Swapping side chains on a minibinder for a glucose transport protein

Our target is the glucose-specific PTS system component IIC/IIB/IIA from Bacillota, possibly just one domain of it.

Target sequence: MFLKFKKEEDICSPINGTVKPITEAPDPAFSQKMMGDGFCVEPEDGVVVSPVKGTVATVFPTKHAVGITTKKGLELIIHFGMETVSLNGEGFTALVEAGDKVDVGDELLKVDIEKIKDKVPSLVTPVVVSNAEGKTFDLVKEGKVNRGEVVLKVK

Starting minibinder sequence: QSSYLVYIGRDKDGDIEMIAVADNDEDIVEKAKEKIYKIIRKNNLELLAMAEIEDGDYVHVIALVRRR

Backbone model:
């Protein structure tokens, strides 16, 4: 009898948009992987869903970022836009709270892009694994994506 | 229960503020600080200030750092 198994964890795009390598993020704190390894997305709209099955570890007070821990212990951060912490929650609505269990595609945040787009330098949204040491990151899709499409494989 | 590090941006002088959010537990807060110190060392940054701010069940560890 043959058993199927996965070698890797899949991370999906949380946003409809354009996926790029994290090294193309428009801020060195992300592009130099200071905050972890992953990818970034240029969003087409403000609907943000979970890229993984896991548990919400935190929703930041300003609601521009959400932390999720997977069952295998990956620590993901979804950070909507650049310098968006400076908006003090303006334009962000959180749909989850810490402790919530989520699946791929479950809504996390709603962002009013029209309200905020001229107030920050970029809407490019990093999706990074903050505990990246000793892991291999394989970006399997770039360019146009829909929410829930697999983008990154981590092992 | 875990801690996370989120980049919050640059101040007027181009310095970097980092926040780690930890459960309000001394061991978890210490792990959050260790994550910040590791980033500082790996990237040859200068720590200018660090503060802990309680927010109910959470502690925010805020670090102001500078590129050398």
């Amino acid at each position: 009898m043959f058993l199927k198994f996965k070698k890797e964890e899949d991370i999906c795009s949380p946003i409809n948009g354009t996926v790029k390598p994290i090294t193309e993020a428009p801020d060195p704190a992300f592009s130099q992987k200071m905050m972890g390894d992953g990818f970034c997305v240029e969003p087409e709209d403000g609907v943000v869903v979970s890229p993984v099955k896991g548990t919400v570890a935190t929703v930041f007070p300003t609601k521009h970022a959400v932390g999720i821990t997977t069952k295998k212990g990956l620590e993901l951060i979804i950070h909507f836009g650049m310098e968006t912490v400076s908006l003090n929650g303006e334009g962000f609505t959180a749909l989850v709270e810490a402790g919530d269990k989520v699946d791929v595609g479950d809504e996390l945040l709603k962002v009013d892009i029209e309200k905020i787009k001229d107030k920050v330098p970029s809407l490019v949204t990093p999706v990074v694994v903050s505990n990246a040491e000793g892991k291999t990151f394989d970006l399997v899709k770039e360019g146009k994506v829909n929410r829930g499409e697999v983008v990154l494989k981590v092992k | 229960q875990s801690s996370y590090l989120v980049y919050i941006g640059r101040d007027k002088d181009g310095d970097i503020e980092m926040i780690a959010v930890a459960d309000n537990d001394e061991d978890i807060v210490e792990k959050a600080k260790e994550k910040i110190y590791k980033i500082i060392r790996k990237n040859n940054l200068e720590l200018l200030a660090m503060a802990e701010i309680e927010d109910g069940d959470y502690v925010h560890v805020i670090a102001l750092v500078r590129r050398r």

Every structure and effect here comes from computation, and none from experiment.

The binder with Y4K and K38P is predicted to underperform the starting design. Binder Y4, on the first strand, lies against target A57, T58, G67, E75 and I77 and hydrogen bonds with I68 and T69, while binder K38 has no steady partner. The variant cannot be placed reliably. Losing the ring may hurt, but so may putting proline, a helix breaker, into the first helix.

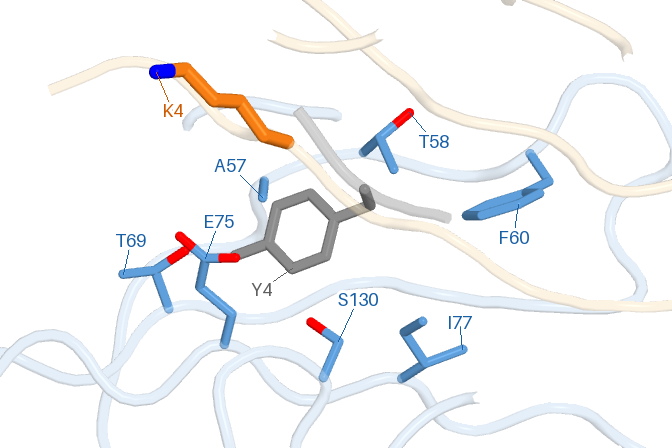
Y4K near target A57, T58, E75 and I77, with the old side chain in gray, the new one in orange and target residues in blue. In every panel, a dashed line is a polar contact in that particular model; only those that persist from model to model count as bonds in the text.

Variant Y7I with K35Q behaves, in the model, as a compromised binder. Binder Y7, also on the first strand, hydrogen bonds to target D27 and rests against A29, F30 and M35, and the binder's helical K35 pairs with target E75. Isoleucine has no hydroxyl and glutamine no charge, but without a dependable pose we cannot say which matters.

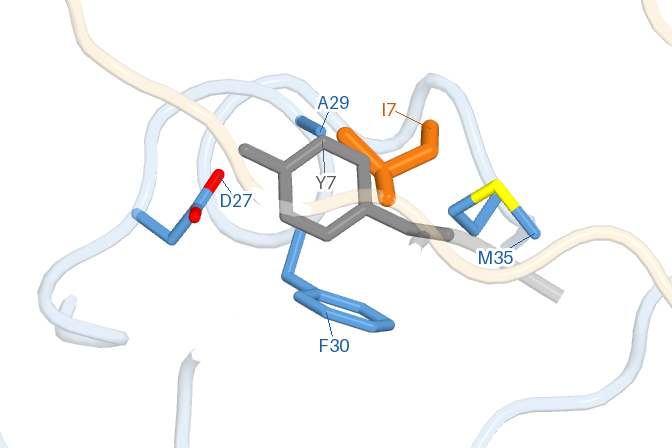
Y7I beside target D27, A29, F30 and M35.

Following Y4D and R67Q, the target is expected to be bound about as well as by the starting design. The aspartate gives up the ring's contacts and sits near a like charge, target E75. In a binder loop, Q67 keeps the arginine's hydrogen bond to target Q32 and trades P28 for M34. The binder also shifts, bringing its L5 onto target T58 and I77, which may offset the losses.

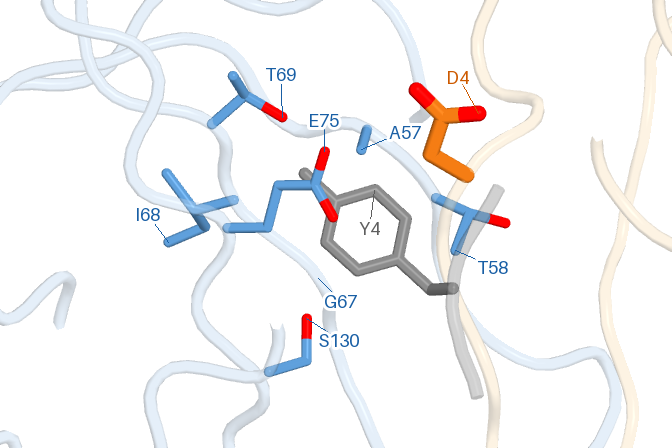
Y4D with target A57, T58, T69 and E75.

Introduced into the binder, L45D and Y58F give a predicted affinity that is compromised. Binder L45, in a loop, covers target M34, whereas Y58, on the fourth strand, only grazes target A98. No trustworthy pose emerges. A charge replacing a greasy contact is the natural suspect, though the swaps are not separated.

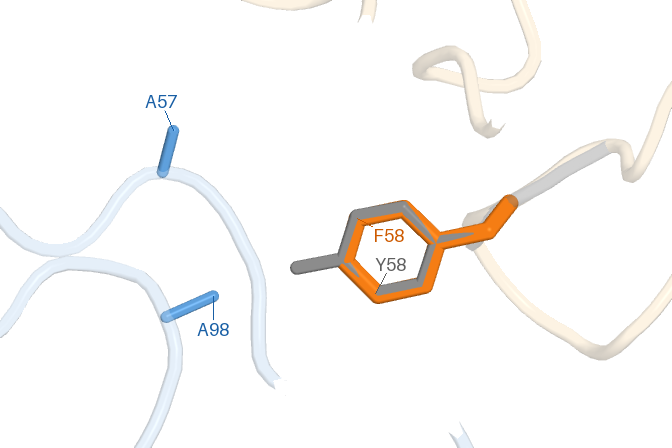
Y58F near target A57 and A98, with the variant laid onto the earlier design's pose.

Bottom line on Y4F with K42R: predicted binding is essentially unaffected. Binder F4 keeps much of the tyrosine's footprint and loses its hydrogen bonds, while R42, on the first helix, preserves the lysine's salt bridge to target E133. So the tyrosine hydroxyl looks dispensable.

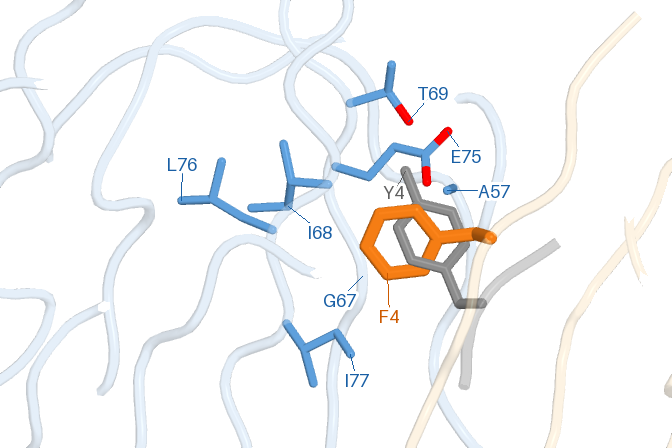
Y4F among target A57, G67, T69, E75 and I77.

If I39V and N43S are introduced into the binder, binding is predicted to weaken. Both sit on the first helix, where I39 brushes target M34 and N43 leans on it. Shorter side chains may leave that methionine less covered, although the new placement is too uncertain to tell.

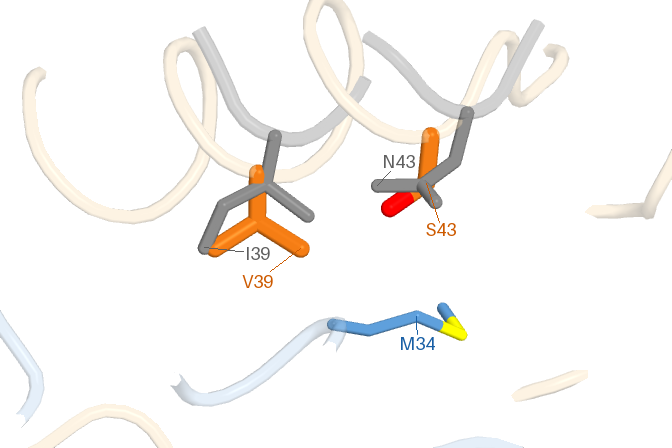
N43S and I39V beside target M34.

The binder with S3D and Y4I is expected to underperform the starting design, still our best. Binder S3, in the opening loop, has no regular partner, and isoleucine would replace the broad ring at position 4. We get no reliable pose, and since aspartate was tolerated at 4 in another pairing, ring loss alone is a poor explanation.

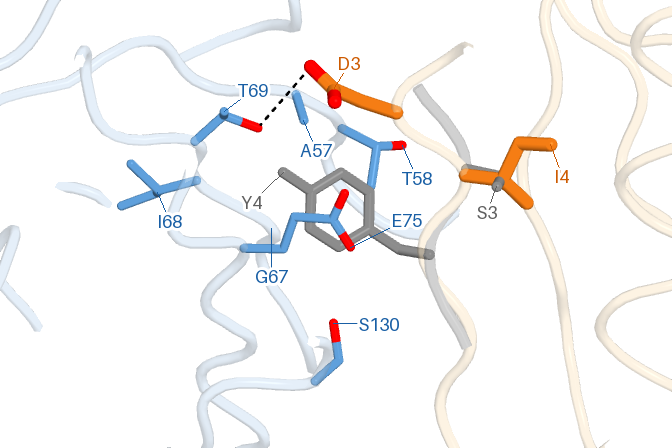
Y4I and S3D near target A57, T58, T69 and E75.

Variant V6I with L45F is modelled as a compromised binder. Binder V6, on the first strand, meets target F60 and A65, and L45 meets target M34. Both swaps add hydrophobic bulk, which could crowd these sites, but the complex is too uncertain to show it.

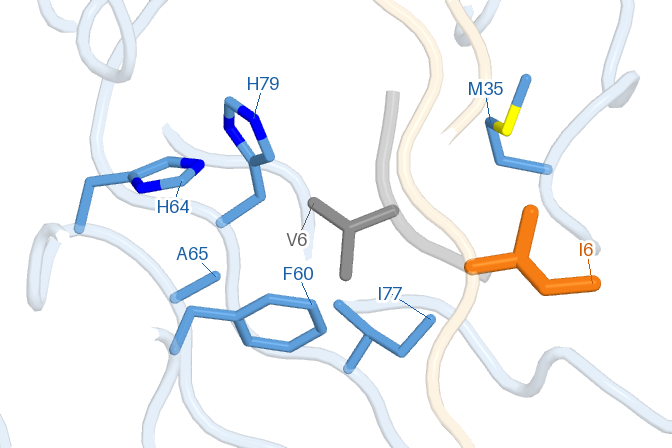
V6I near target F60, A65 and I77, with the variant laid onto the earlier design's pose.

Following V6L and K42L, the target should, by prediction, be bound about as well as before. Leucine enlarges the binder side chain facing target F60 and A65, and at binder position 42 it removes the charge that pairs with target E133. With no convincing pose, the contacts cannot explain this tie.

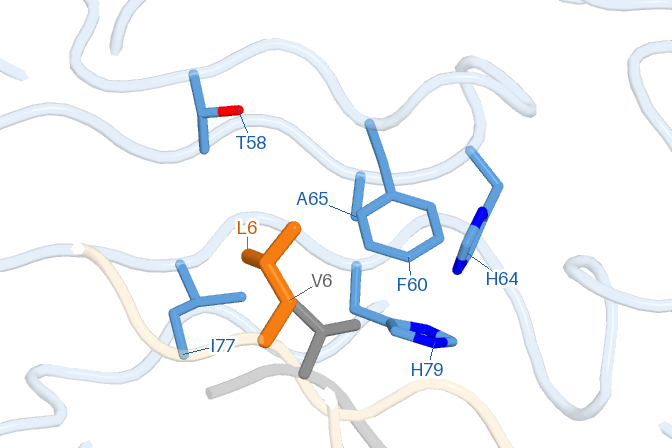
V6L near target F60, H64, A65 and I77.

Introduced into the binder, V6I and I40V give a computed affinity that is conserved. The binder shifts, and I6 leaves target F60 and A65 to skim M35 and I77. Binder I8 gains target M35 while Y7 loses D27 and A29, perhaps an even trade. The helical position 40 has no lasting contact either way. Since isoleucine at 6 is tolerated here, L45F becomes the likelier culprit in the earlier pair.

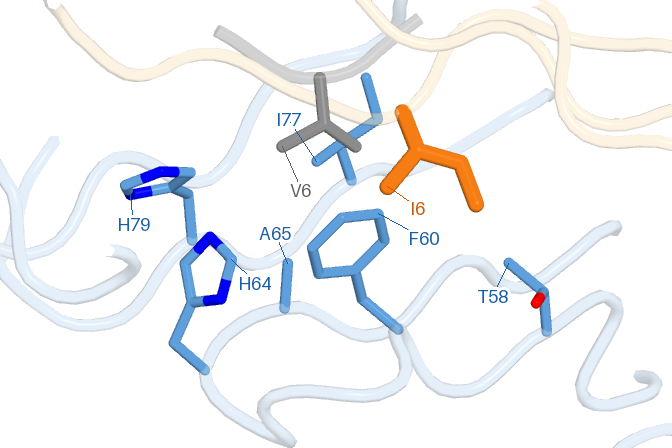
V6I with target F60, A65, I77 and H79.

Bottom line on Y7S with K42R: greatly improved predicted binding. Binder S7 leaves the tyrosine's site around target D27, A29, F30 and M35, touches F60, and hydrogen bonds to H64 and H79. R42 keeps the salt bridge to target E133. The pose shifts too: binder L5 moves from target M35 onto T58, F60 and A65, and V6 now faces M35.

A small hydroxyl suits a pair of histidines, and it plausibly lets the strand settle where a bulky ring would not. K42R changed little alongside Y4F, which points toward the serine without isolating it. We carry both swaps forward as the best design so far.

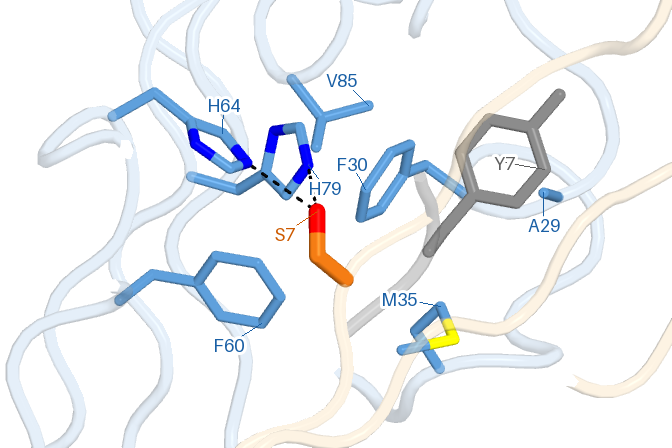
Y7S with target F30, M35, F60, H64 and H79.

If Q1S and V6L are introduced into this binder, binding is predicted to improve. Position 1, at the binder's tip, has no steady contact before or after. L6 meets target M35 as the valine did, and its longer reach may fit that flexible, greasy side chain better. Binder S3 also gains hydrogen bonds to target T58 and the A57 backbone. Both swaps stay.

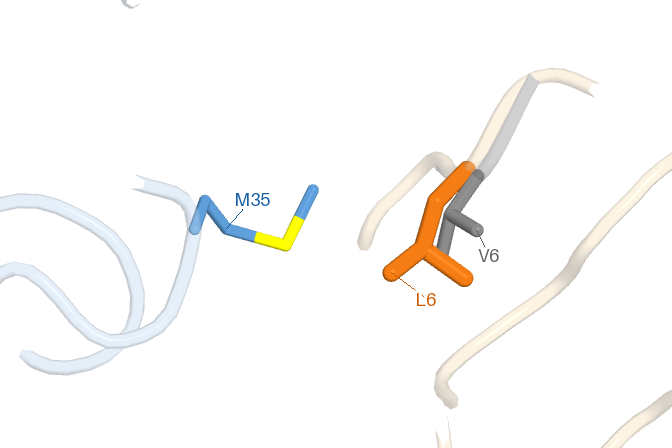
V6L beside target M35.

The binder with L6V and N43K is predicted to fall far short of the best design so far. Valine still reaches target M35, and K43 stays on target M34 while adding a hydrogen bond to the Q32 backbone. These contacts do not explain such a large loss. Undoing the leucine may contribute, as may placing a charge against methionine.

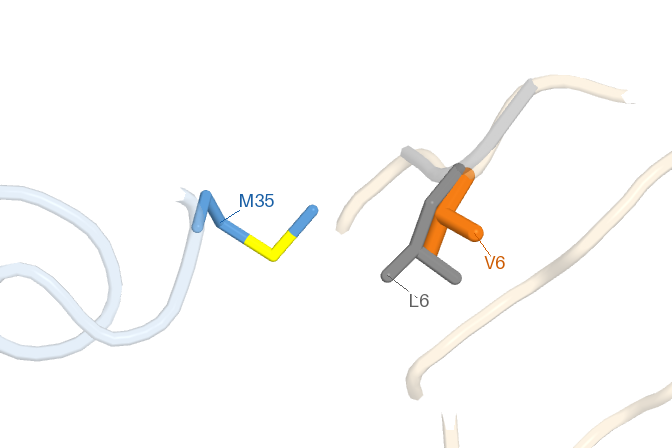
L6V beside target M35.

Variant L5S with R10K behaves computationally as a severely compromised binder. Binder L5 had been nestled among target T58, F60, A65, V66, G67 and I77. Farther along the strand, R10 had paired with target D27 and lain against E83. The variant has no dependable pose. Lysine keeps the charge, whereas serine cannot fill a hydrophobic patch, so I suspect mainly L5S.

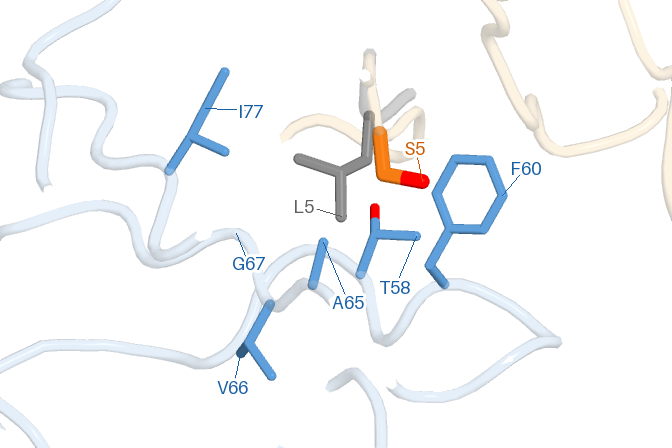
L5S near target T58, F60, A65 and I77, with the variant laid onto the earlier design's pose.

Following L6A and R67A, the target is predicted to be bound far worse than by the best design so far. Binder A6 only skims target M35, and A67 loses the arginine's contacts with target P28 and M34. Binder S3 also loses its hydrogen bonds, and a new salt bridge from binder K35 to target E75 does not rescue things. Two trimmed side chains probably leave too much surface uncovered.

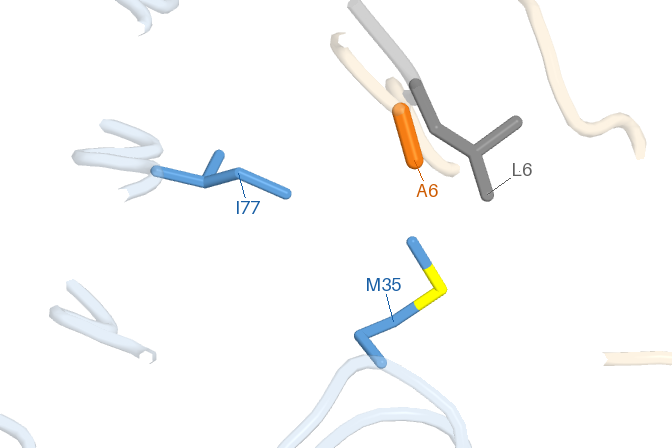
L6A near target M35 and I77.

Introduced into the binder, S3A and K38R give an expected affinity that is conserved. Alanine drops the hydrogen bonds to target A57 and T58, and R38 only grazes target E133, where K38 had formed a salt bridge. Apparently these polar contacts add little, perhaps because water can replace them. We keep S3 and K38.

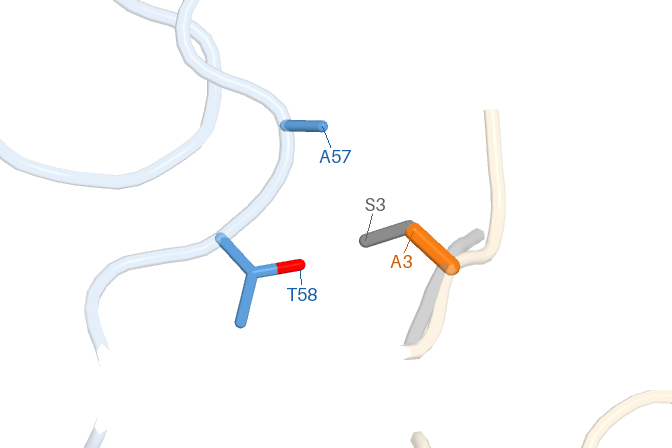
S3A beside target A57 and T58.

Bottom line on I39V with N43S, now in the improved background: poorer predicted binding. This time we can see the contacts. Binder V39 still meets target M34, but S43 scarcely reaches it, and a new backbone hydrogen bond from binder I8 to target H79 does not compensate. Thinner cover over M34 would explain both appearances of this pair.

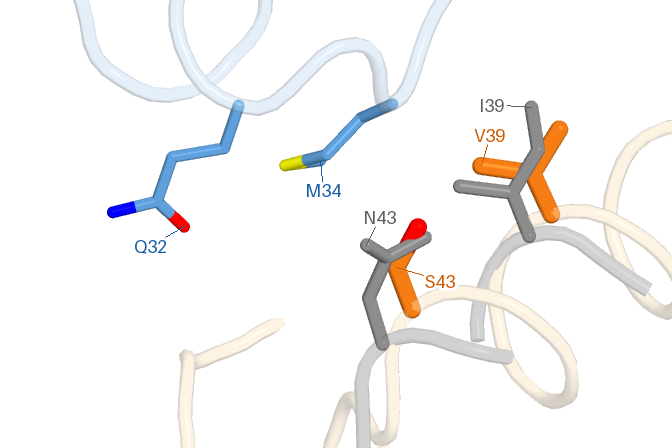
N43S and I39V near target Q32 and M34.

If M18F and V21F are introduced into the binder, binding is expected to improve. Both lie on the second strand. M18 had no steady contact in this pose, but F18 reaches target M35. F21 keeps the valine's contacts with target F60 and P61 and adds T58. The broad rings probably bury more nonpolar surface, though we cannot divide the credit. Both are carried forward.

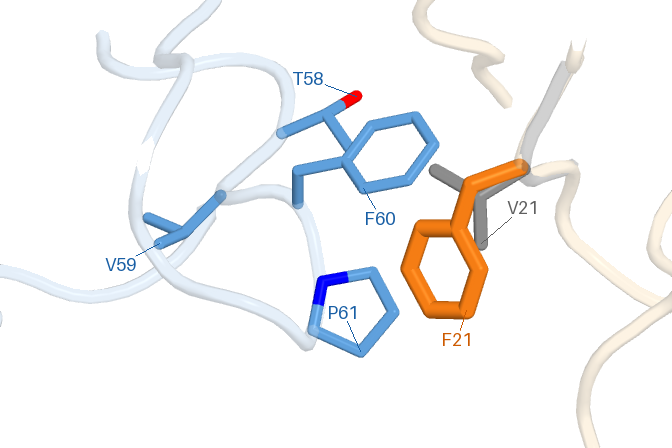
V21F with target T58, V59, F60 and P61.

The binder with L5V and D23Y is predicted to underperform the best design so far. Binder V5 keeps target T58, F60, G67 and I77 but loses A65 and V66, and binder F21 slips off T58. Position 23, on the second strand, finds no steady partner with either residue. Despite a few gains elsewhere, the shorter valine seems to underfill its site.

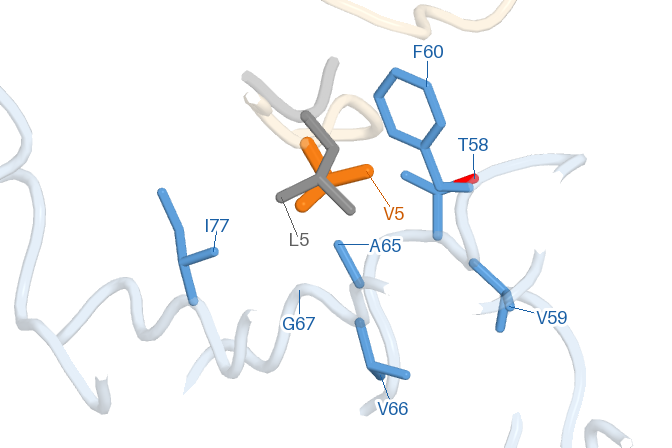
L5V among target T58, F60, A65, V66 and I77.

That leaves the design with Q1S, V6L, Y7S, M18F, V21F and K42R as the overall best, confidently modelled and predicted to bind far better than the start.

Final sequence: SSSYLLSIGRDKDGDIEFIAFADNDEDIVEKAKEKIYKIIRRNNLELLAMAEIEDGDYVHVIALVRRR

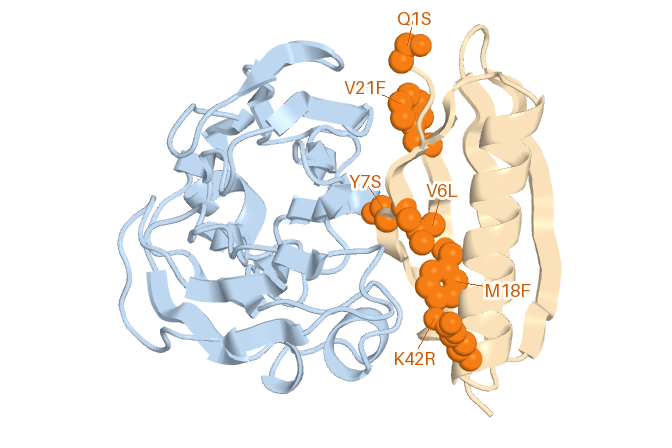
The whole final complex, with the target in pale blue, the binder in pale orange and side chains that differ from the start as orange spheres.

So what does this target want? The predictions favor a first strand with leucine at binder position 5, filling the patch around target F60, A65 and I77, and a small polar serine at 7, meeting target H64 and H79. They favor generous hydrophobic cover, with binder L6, I8 and F18 on target M35, and binder F21 across target T58, F60 and P61. Target M34 is best left covered by binder I39, N43 and L45.

Around that core, the favored design sets binder R10 against target D27, K38 and R42 against target E133, and R67 against target P28, although the K38 salt bridge and the S3 hydrogen bonds look expendable. Since the swaps came in pairs, these preferences remain inferences. On that footing, the predictions argue against shrinking binder L5 or L6, shortening the residues around target M34 or putting charges at 43 or 45, and placing proline in the first helix.